# Fitting a nanobody to an acidic surface on a Rheinheimera protein

The nanobody covered a surface formed by the target's β-strands, the helix beside them and the adjoining loops. Acidic side chains were plentiful there, interspersed with hydrophobic patches and exposed backbone. The target was a regulator of ribonuclease activity B domain-containing protein from Rheinheimera sp. SA_1.

Target sequence: MYKINAFIVIYLMFKSCFVTAQGGTIVDELIAENAEVVSRMVADGMNLSIPYEVEFIAVFPTEEAADQVAMLYVVDSKAGNKFKNIETRPGEEGEMELLLVKSMLVTAPGITEFEIQLIERAKMHGGYADGWGVLSE

Starting nanobody: QVQLVESGGGLVQAGGSLRLSCAASGSFFIRGRRGWYRQAPGKQRELVAAIRRRGHAYYADSVKGRFTLSRDNAKNTVYLQMNSLKPEDTAVYYCNVWGSKSYWGQGTQVTVSS

Structure prediction before any mutation:
């Protein structure tokens, strides 16, 4: 299966990078966490063979930092990796949040791949990723 | 549809403790910020505590040192441990999930008698 092989390659690349820094890998933790969340979505009766609007949140110390990372996603969207919404907004403690809304299949590999990129981009600007979720009404 | 279910409220004497739970169920799931708000009779709803995905929690000044917020991401549940309760903590407590929209539970009554 083509998509399964891509996940393994991405996993090994990130595992190699993070093992030397952390003594265990952030990728292993994210994959395990996200697999558990996806399993619960299935147990709750969600049909994960169709795409959903998935929200990702990152947090930054300043508006300038949040805007710089937001612009990276604006560029991605114009280049074809479309987002339904890219928004910066104030948090409750004076921090800034970046909200990204993307239509995608909800899978542990796909979510983890996106989170790793968001973690890396946010970290370069003093921020961190703060989770993801699916909004359904 | 998203459902937030609070439990653990009740009547307690001053100095006592309660533990509130908020479980999220349905087809909606947010792993970001979760929080508790309260509304006392005649007052506006106010933040009590909120917690981010990685466990960073922040509290209103009136509850610092007495209340502890924690989360269990695997169960999609947040907990508010309330110790050293005072009559002024009497309120309806609401859990909240904040994403592109705010989602609220139906509330649970906490009453602290002297």
């Amino acid at each position: 299966m083509y998509k399964i092989n891509a996940f393994i390659v991405i996993y090994l690349m990130f595992k190699s990078c993070f093992v030397t820094a952390q003594g265990g890998t952030i990728v292993d933790e994210l994959i395990a966490e996200n697999a558990e969340v996806v399993s619960r979505m299935v147990a709750d009766g969600m049909n994960l063979s169709i795409p959903y609007e998935v929200e990702f949140i990152a947090v930054f110390p300043t508006e300038e930092a949040a805007d710089q990372v937001a612009m990276l996603y604006v560029v991605d969207s114009k280049a074809g990796n479309k987002f339904k919404n890219i928004e910066t907004r104030p948090g409750e403690e004076g921090e800034m949040e970046l909200l990204l809304v993307k239509s995608m299949l909800v899978t542990a590999p796909g979510i983890t791949e996106f989170e790793i990129q968001l973690i890396e981009r946010a970290k370069m600007h003093g921020g961190y990723a703060d989770g993801w979720g699916v909004l359904s009404e | 549809q998203v459902q937030l279910v609070e439990s653990g409220g009740g009547l307690v004497q001053a100095g006592g403790s309660l533990r509130l739970s908020c479980a999220a169920s349905g087809s909606f799931f947010i792993r970001g910020r979760r929080g508790w708000y309260r509304q006392a009779p005649g007052k506006q709803r106010e933040l009590v505590a909120a917690i981010r995905r990685r466990g960073h929690a922040y509290y209103a000044d009136s509850v610092k040192g007495r209340f502890t917020l924690s989360r269990d991401n695997a169960k999609n549940t947040v907990y508010l441990q309330m110790n050293s309760l005072k009559p002024e903590d009497t309120a309806v407590y609401y859990c909240n999930v904040w994403g592109s929209k705010s989602y609220w539970g139906q509330g649970t009554q906490v009453t602290v008698s002297s």

Every structure and effect on binding described here was computed by a predictive model, and none was measured. Residues are numbered sequentially along each chain, without an antibody numbering scheme. Each mutant carried one edit to the binder and was compared with the working design, the best so far. Only edits that improved the prediction were carried forward.

## 1. F28I

F28I left predicted binding about the same. In the binder's CDR1 loop, Phe28 had rested against target Val134 and Leu135, whereas isoleucine kept only the contact with Leu135. A smaller hydrophobic side chain apparently served as well as the ring.

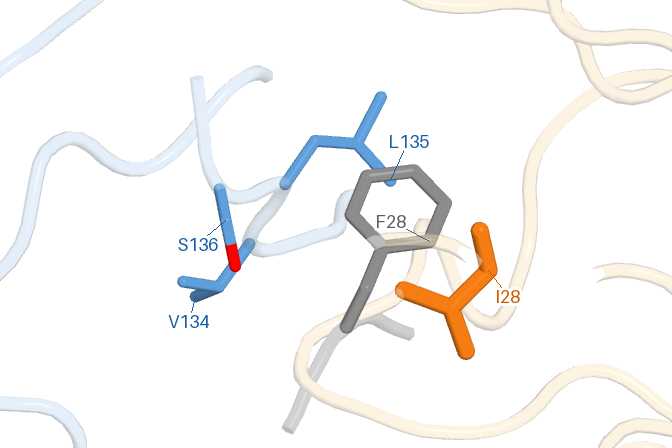
F28I is shown with the old side chain in gray, the new one in orange, and target Val134, Leu135 and Ser136 in blue. In every panel, a dashed line is a polar contact in that particular model; a bond that most other predictions lack is treated as absent in the text.

## 2. S27I

S27I came out level in the prediction. Binder Ser27 in CDR1 had touched target Met46 and hydrogen-bonded to Ser136, while isoleucine lay against target Leu135. Neighboring contacts shifted too: binder Gly26 gained a backbone bond with target Ser136, and binder Phe28 moved from target Val134 and Leu135 to Met41 and Asp44. Gains and losses may have canceled.

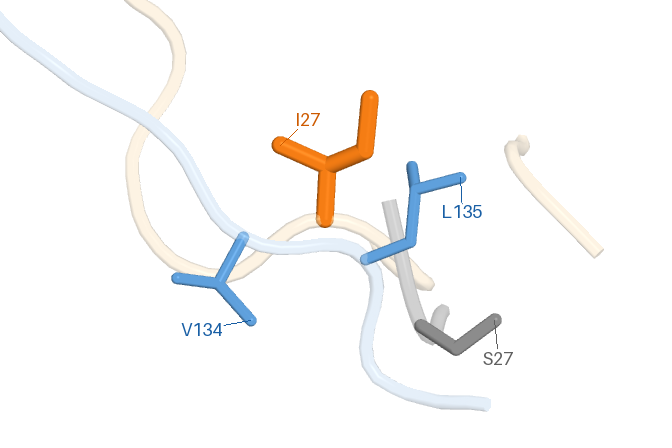
S27I appears beside target Val134 and Leu135, with the old binder superimposed on the new pose.

## 3. F29G

F29G was predicted to improve binding and entered the working design. Binder Phe29 in CDR1 had contacted target Val37 and formed a backbone hydrogen bond with Val134. Glycine only grazed the target, but the adjacent binder Ile30 gained contacts with target Glu33 and Val37, plus a backbone bond with Trp132.

Removing the ring and freeing the backbone may have let the loop settle more favorably. The cost included binder Phe28's hydrophobic contacts and the salt bridge from binder Arg31 to target Glu33.

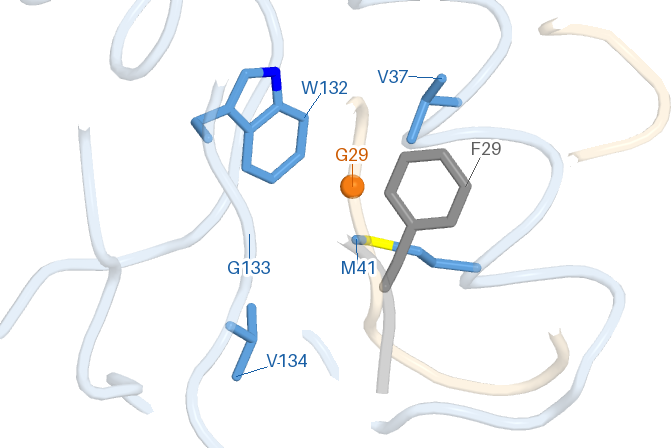
F29G is shown among target Val37, Met41, Trp132, Gly133 and Val134.

## 4. R54K

The calculation was indifferent to R54K. Binder Arg54 in CDR2 had formed salt bridges with target Glu29 and Glu33, while lysine found no lasting partner. Those bridges may have contributed little overall, as often happens when water competes for surface charges.

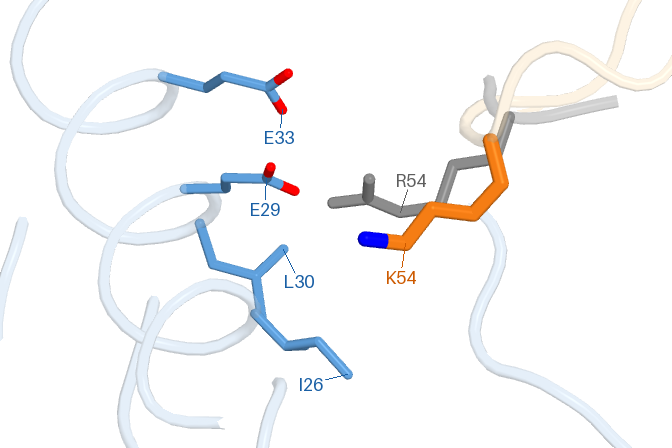
R54K is shown near target Ile26, Glu29, Leu30 and Glu33.

## 5. W98R

The W98R mutant was predicted to bind better and became the working design. Binder Trp98 in CDR3 had lain against target Arg89 and Glu97, hydrogen-bonding to the latter. Arginine formed a salt bridge with target Glu92 and a hydrogen bond to the backbone of Pro90, although it brought positive charge close to target Arg89.

Binder His56 and Tyr58 also gained hydrogen bonds to target Glu93 and Glu92, respectively. A flexible polar side chain probably suited this charged region better than a bulky ring.

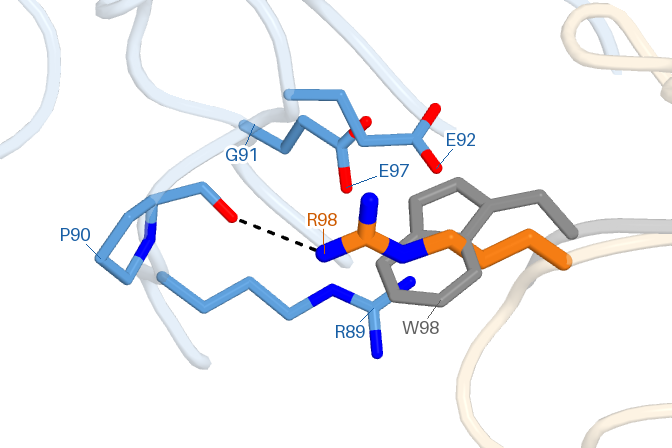
W98R appears with target Arg89, Pro90, Glu92 and Glu97.

## 6. R31K

Predicted binding was essentially unchanged by R31K in CDR1. Like binder Arg31, lysine paired with target Glu55 and touched Gly133. Arginine had bonded to the backbone of target Val134, whereas lysine made a backbone bond with target Trp132. Either positive side chain seemed adequate.

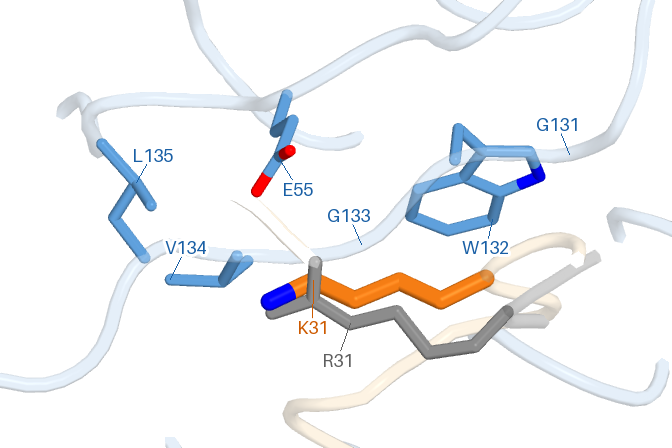
R31K is shown with target Glu55, Trp132, Gly133 and Val134.

## 7. R98D

R98D was neither favored nor disfavored by the calculation. Aspartate traded binder Arg98's bonds to target Pro90 and Glu92 for a salt bridge with target Arg89. Because the target offered both charges here, reversing the binder's charge may simply have exchanged partners.

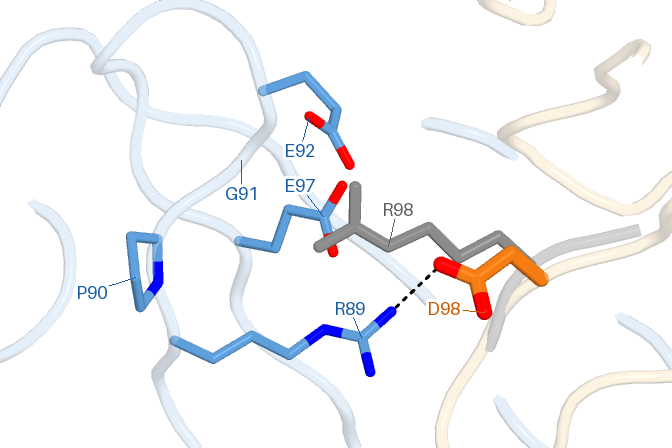
R98D is drawn beside target Arg89, Pro90, Glu92 and Glu97.

## 8. R98Y

R98Y was predicted to impair binding. Tyrosine leaned on target Glu92 and Glu97 and hydrogen-bonded to the latter, but gave up arginine's bonds to target Glu92 and Pro90. Binder His56 also lost its bond to target Glu93. Together with the tryptophan comparison, this suggested that aromatic bulk fitted the site poorly.

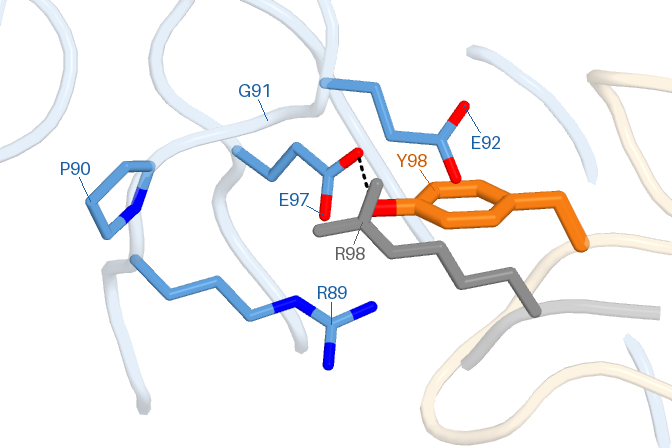
R98Y appears among target Arg89, Pro90, Glu92 and Glu97.

## 9. R98N

With R98N, the mutant was predicted to bind about as well as the working design. Asparagine lacked arginine's bonds and only brushed target Ile57, Arg89 and Glu92, while binder Arg33 and Arg52 gained salt bridges with target Glu93. The earlier benefit at this position may therefore have owed more to removing tryptophan than to adding a positive charge.

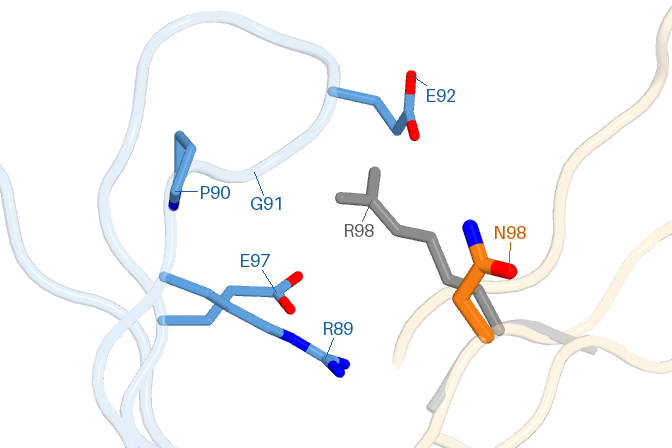
R98N is shown alongside target Arg89, Pro90, Glu92 and Glu97.

## 10. R53P

R53P came out behind in the prediction. Binder Arg53 in CDR2 had formed salt bridges with target Glu33 and Glu115, a hydrogen bond to Asn34, and a bond from its backbone to Asp130. Proline merely rested against target Asp130 and Gly131. It has neither a charge nor a backbone NH and also restricts loop shape, any of which could have mattered.

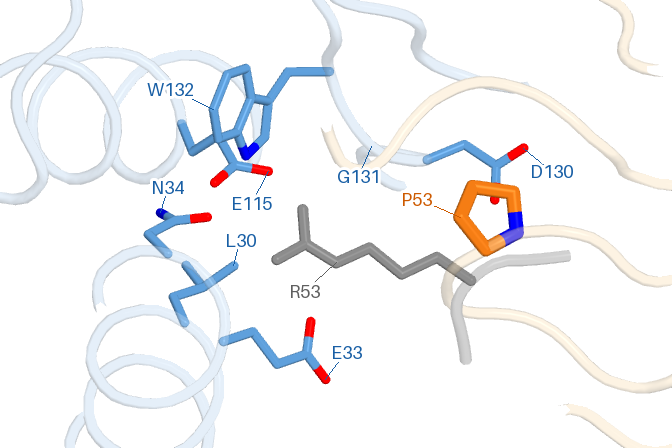
R53P is shown with target Glu33, Asn34, Glu115, Asp130 and Gly131.

## 11. Y103A

The calculation disfavored Y103A. Binder Tyr103 in CDR3 had hydrogen-bonded to the backbone of target Ser136, and alanine made no persistent contact. Binder Arg31, His56 and Tyr58 lost hydrogen bonds as well, so the tyrosine may have helped position the wider interface.

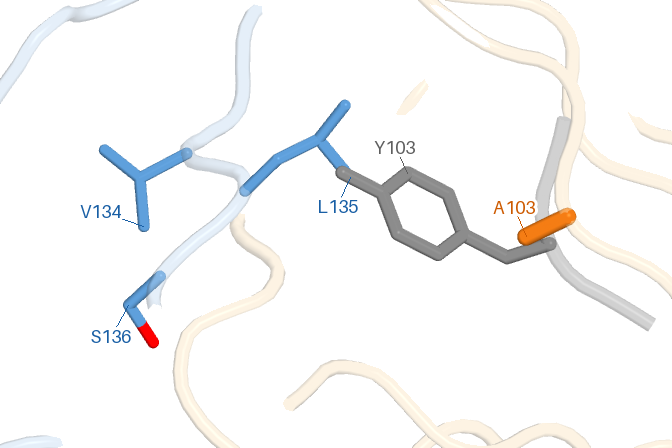
Y103A appears near target Val134, Leu135 and Ser136.

## 12. G32N

G32N was predicted to diminish binding. Binder Gly32 in CDR1 had shared a backbone hydrogen bond with target Asp130. Asparagine touched target Ile57 and Asp130 but lacked that bond, and binder Gly26 and Ser27 lost contacts with target Asp44 and Met46, respectively. Adding a side chain probably disturbed the close approach of the backbones.

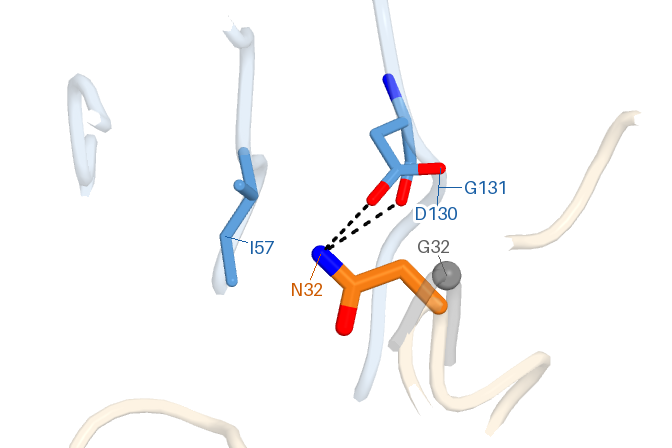
G32N is drawn with target Ile57, Asp130 and Gly131.

## 13. R33K

The R33K mutant was predicted to bind worse. Both residues formed a salt bridge from CDR1 to target Glu92, so the direct contact did not explain the result. However, binder His56 lost its bond to target Glu93, and binder Tyr58 lost its hold on target Glu92. Arginine's broader, longer-reaching tip may have organized this network.

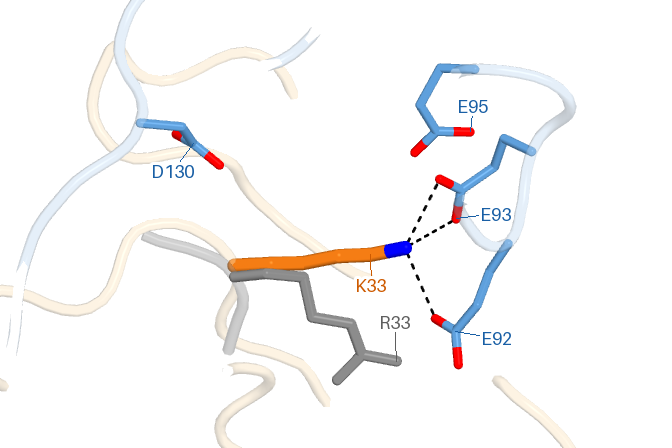
R33K is shown beside target Glu92, Glu93, Glu95 and Asp130.

## 14. I30D

I30D was predicted to boost binding and joined the working design. Aspartate in CDR1 preserved binder Ile30's contacts with target Val37 and Trp132, including the backbone bond, but no longer touched target Glu33. Elsewhere, binder framework residue Leu47 met target Glu92, and binder Arg98 gained a salt bridge with target Glu97.

The local contacts did not explain why an acid helped on this acidic surface. A shift in the binder's seating was possible, although the same Glu97 bridge had also appeared in disfavored mutants.

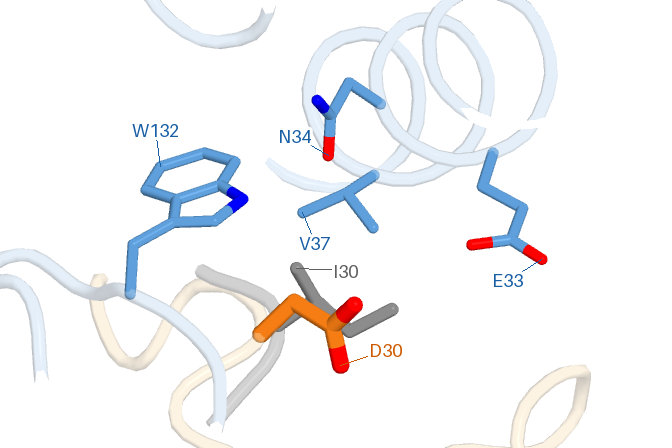
I30D appears with target Glu33, Asn34, Val37 and Trp132.

## 15. G99F

G99F made no appreciable difference to predicted binding. Phenylalanine in CDR3 kept binder Gly99's backbone bond to target Arg89 and added contacts with target Glu55, Trp132, Gly133 and Leu135. Meanwhile, binder Arg31 lost its salt bridge to target Glu55, and binder Tyr103 its bond to target Ser136. The lost polar interactions may have offset the added packing.

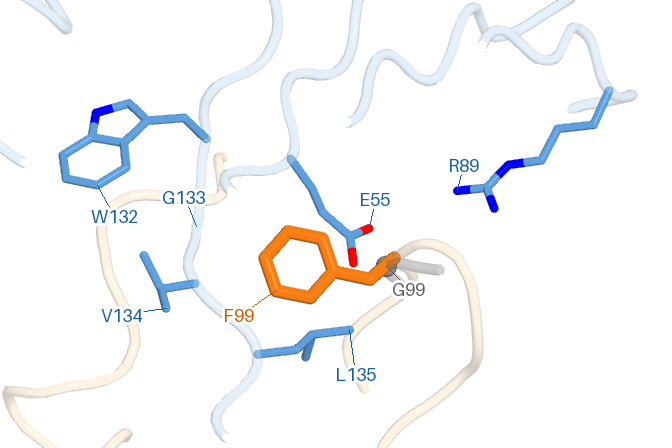
G99F is shown among target Glu55, Arg89, Trp132, Gly133 and Leu135.

## 16. R54P

R54P was disfavored by the calculation. Binder Arg54's salt bridge with target Glu33 gave way to a proline contact with target Tyr128, and binder His56 and Tyr58 lost their hydrogen bonds to target Glu93 and Glu92. Since lysine had earlier been tolerated without steady contacts, proline's constraint on CDR2 was a likelier cause than the missing bridge.

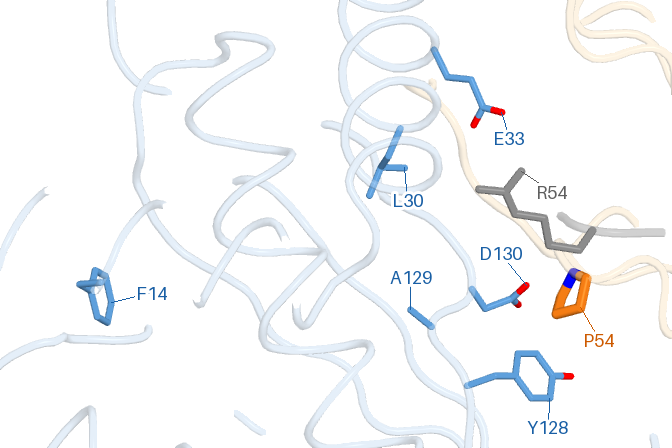
R54P is drawn near target Leu30, Glu33, Tyr128 and Asp130.

## The final design

The best design was F29G+I30D+W98R. It was predicted to bind far better than the starting nanobody, and its interface was modelled with confidence.

Final sequence: QVQLVESGGGLVQAGGSLRLSCAASGSFGDRGRRGWYRQAPGKQRELVAAIRRRGHAYYADSVKGRFTLSRDNAKNTVYLQMNSLKPEDTAVYYCNVRGSKSYWGQGTQVTVSS

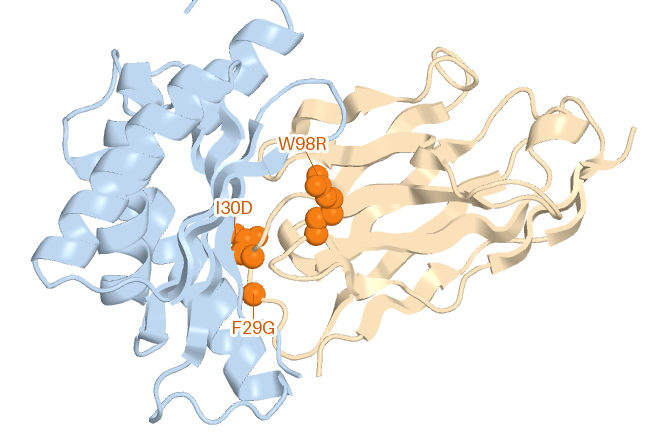
The final complex shows the target in pale blue and the binder in pale orange, with the side chains changed by F29G+I30D+W98R as orange spheres.

## What this target wants from a binder

The predictions favored a CDR1 lying close along the target backbone from Asp130 to Val134. In the binder, that meant glycine at positions 29 and 32, aspartate over isoleucine at 30, and arginine or lysine at 31 to meet target Glu55.

The favored designs met the acidic patches with basic and hydrogen-bonding side chains. Binder Arg33, Tyr37, His56 and Tyr58 engaged target Glu92 and Glu93, while binder Arg53 linked target Glu33 and Asp130. Binder Arg52 paired with target Glu95, Glu97 and Asp130, although it, like binder positions 37, 56 and 58, was never edited. In CDR3, the predictions favored a polar, nonaromatic residue at 98, whatever its charge, and tyrosine at 103 reaching the backbone of target Ser136.

The calculation argued against binder tryptophan or tyrosine at 98, proline at 53 or 54, asparagine at 32, alanine at 103, and even the conservative lysine at 33. Extra hydrophobic bulk at binder positions 27 or 99 brought no predicted gain.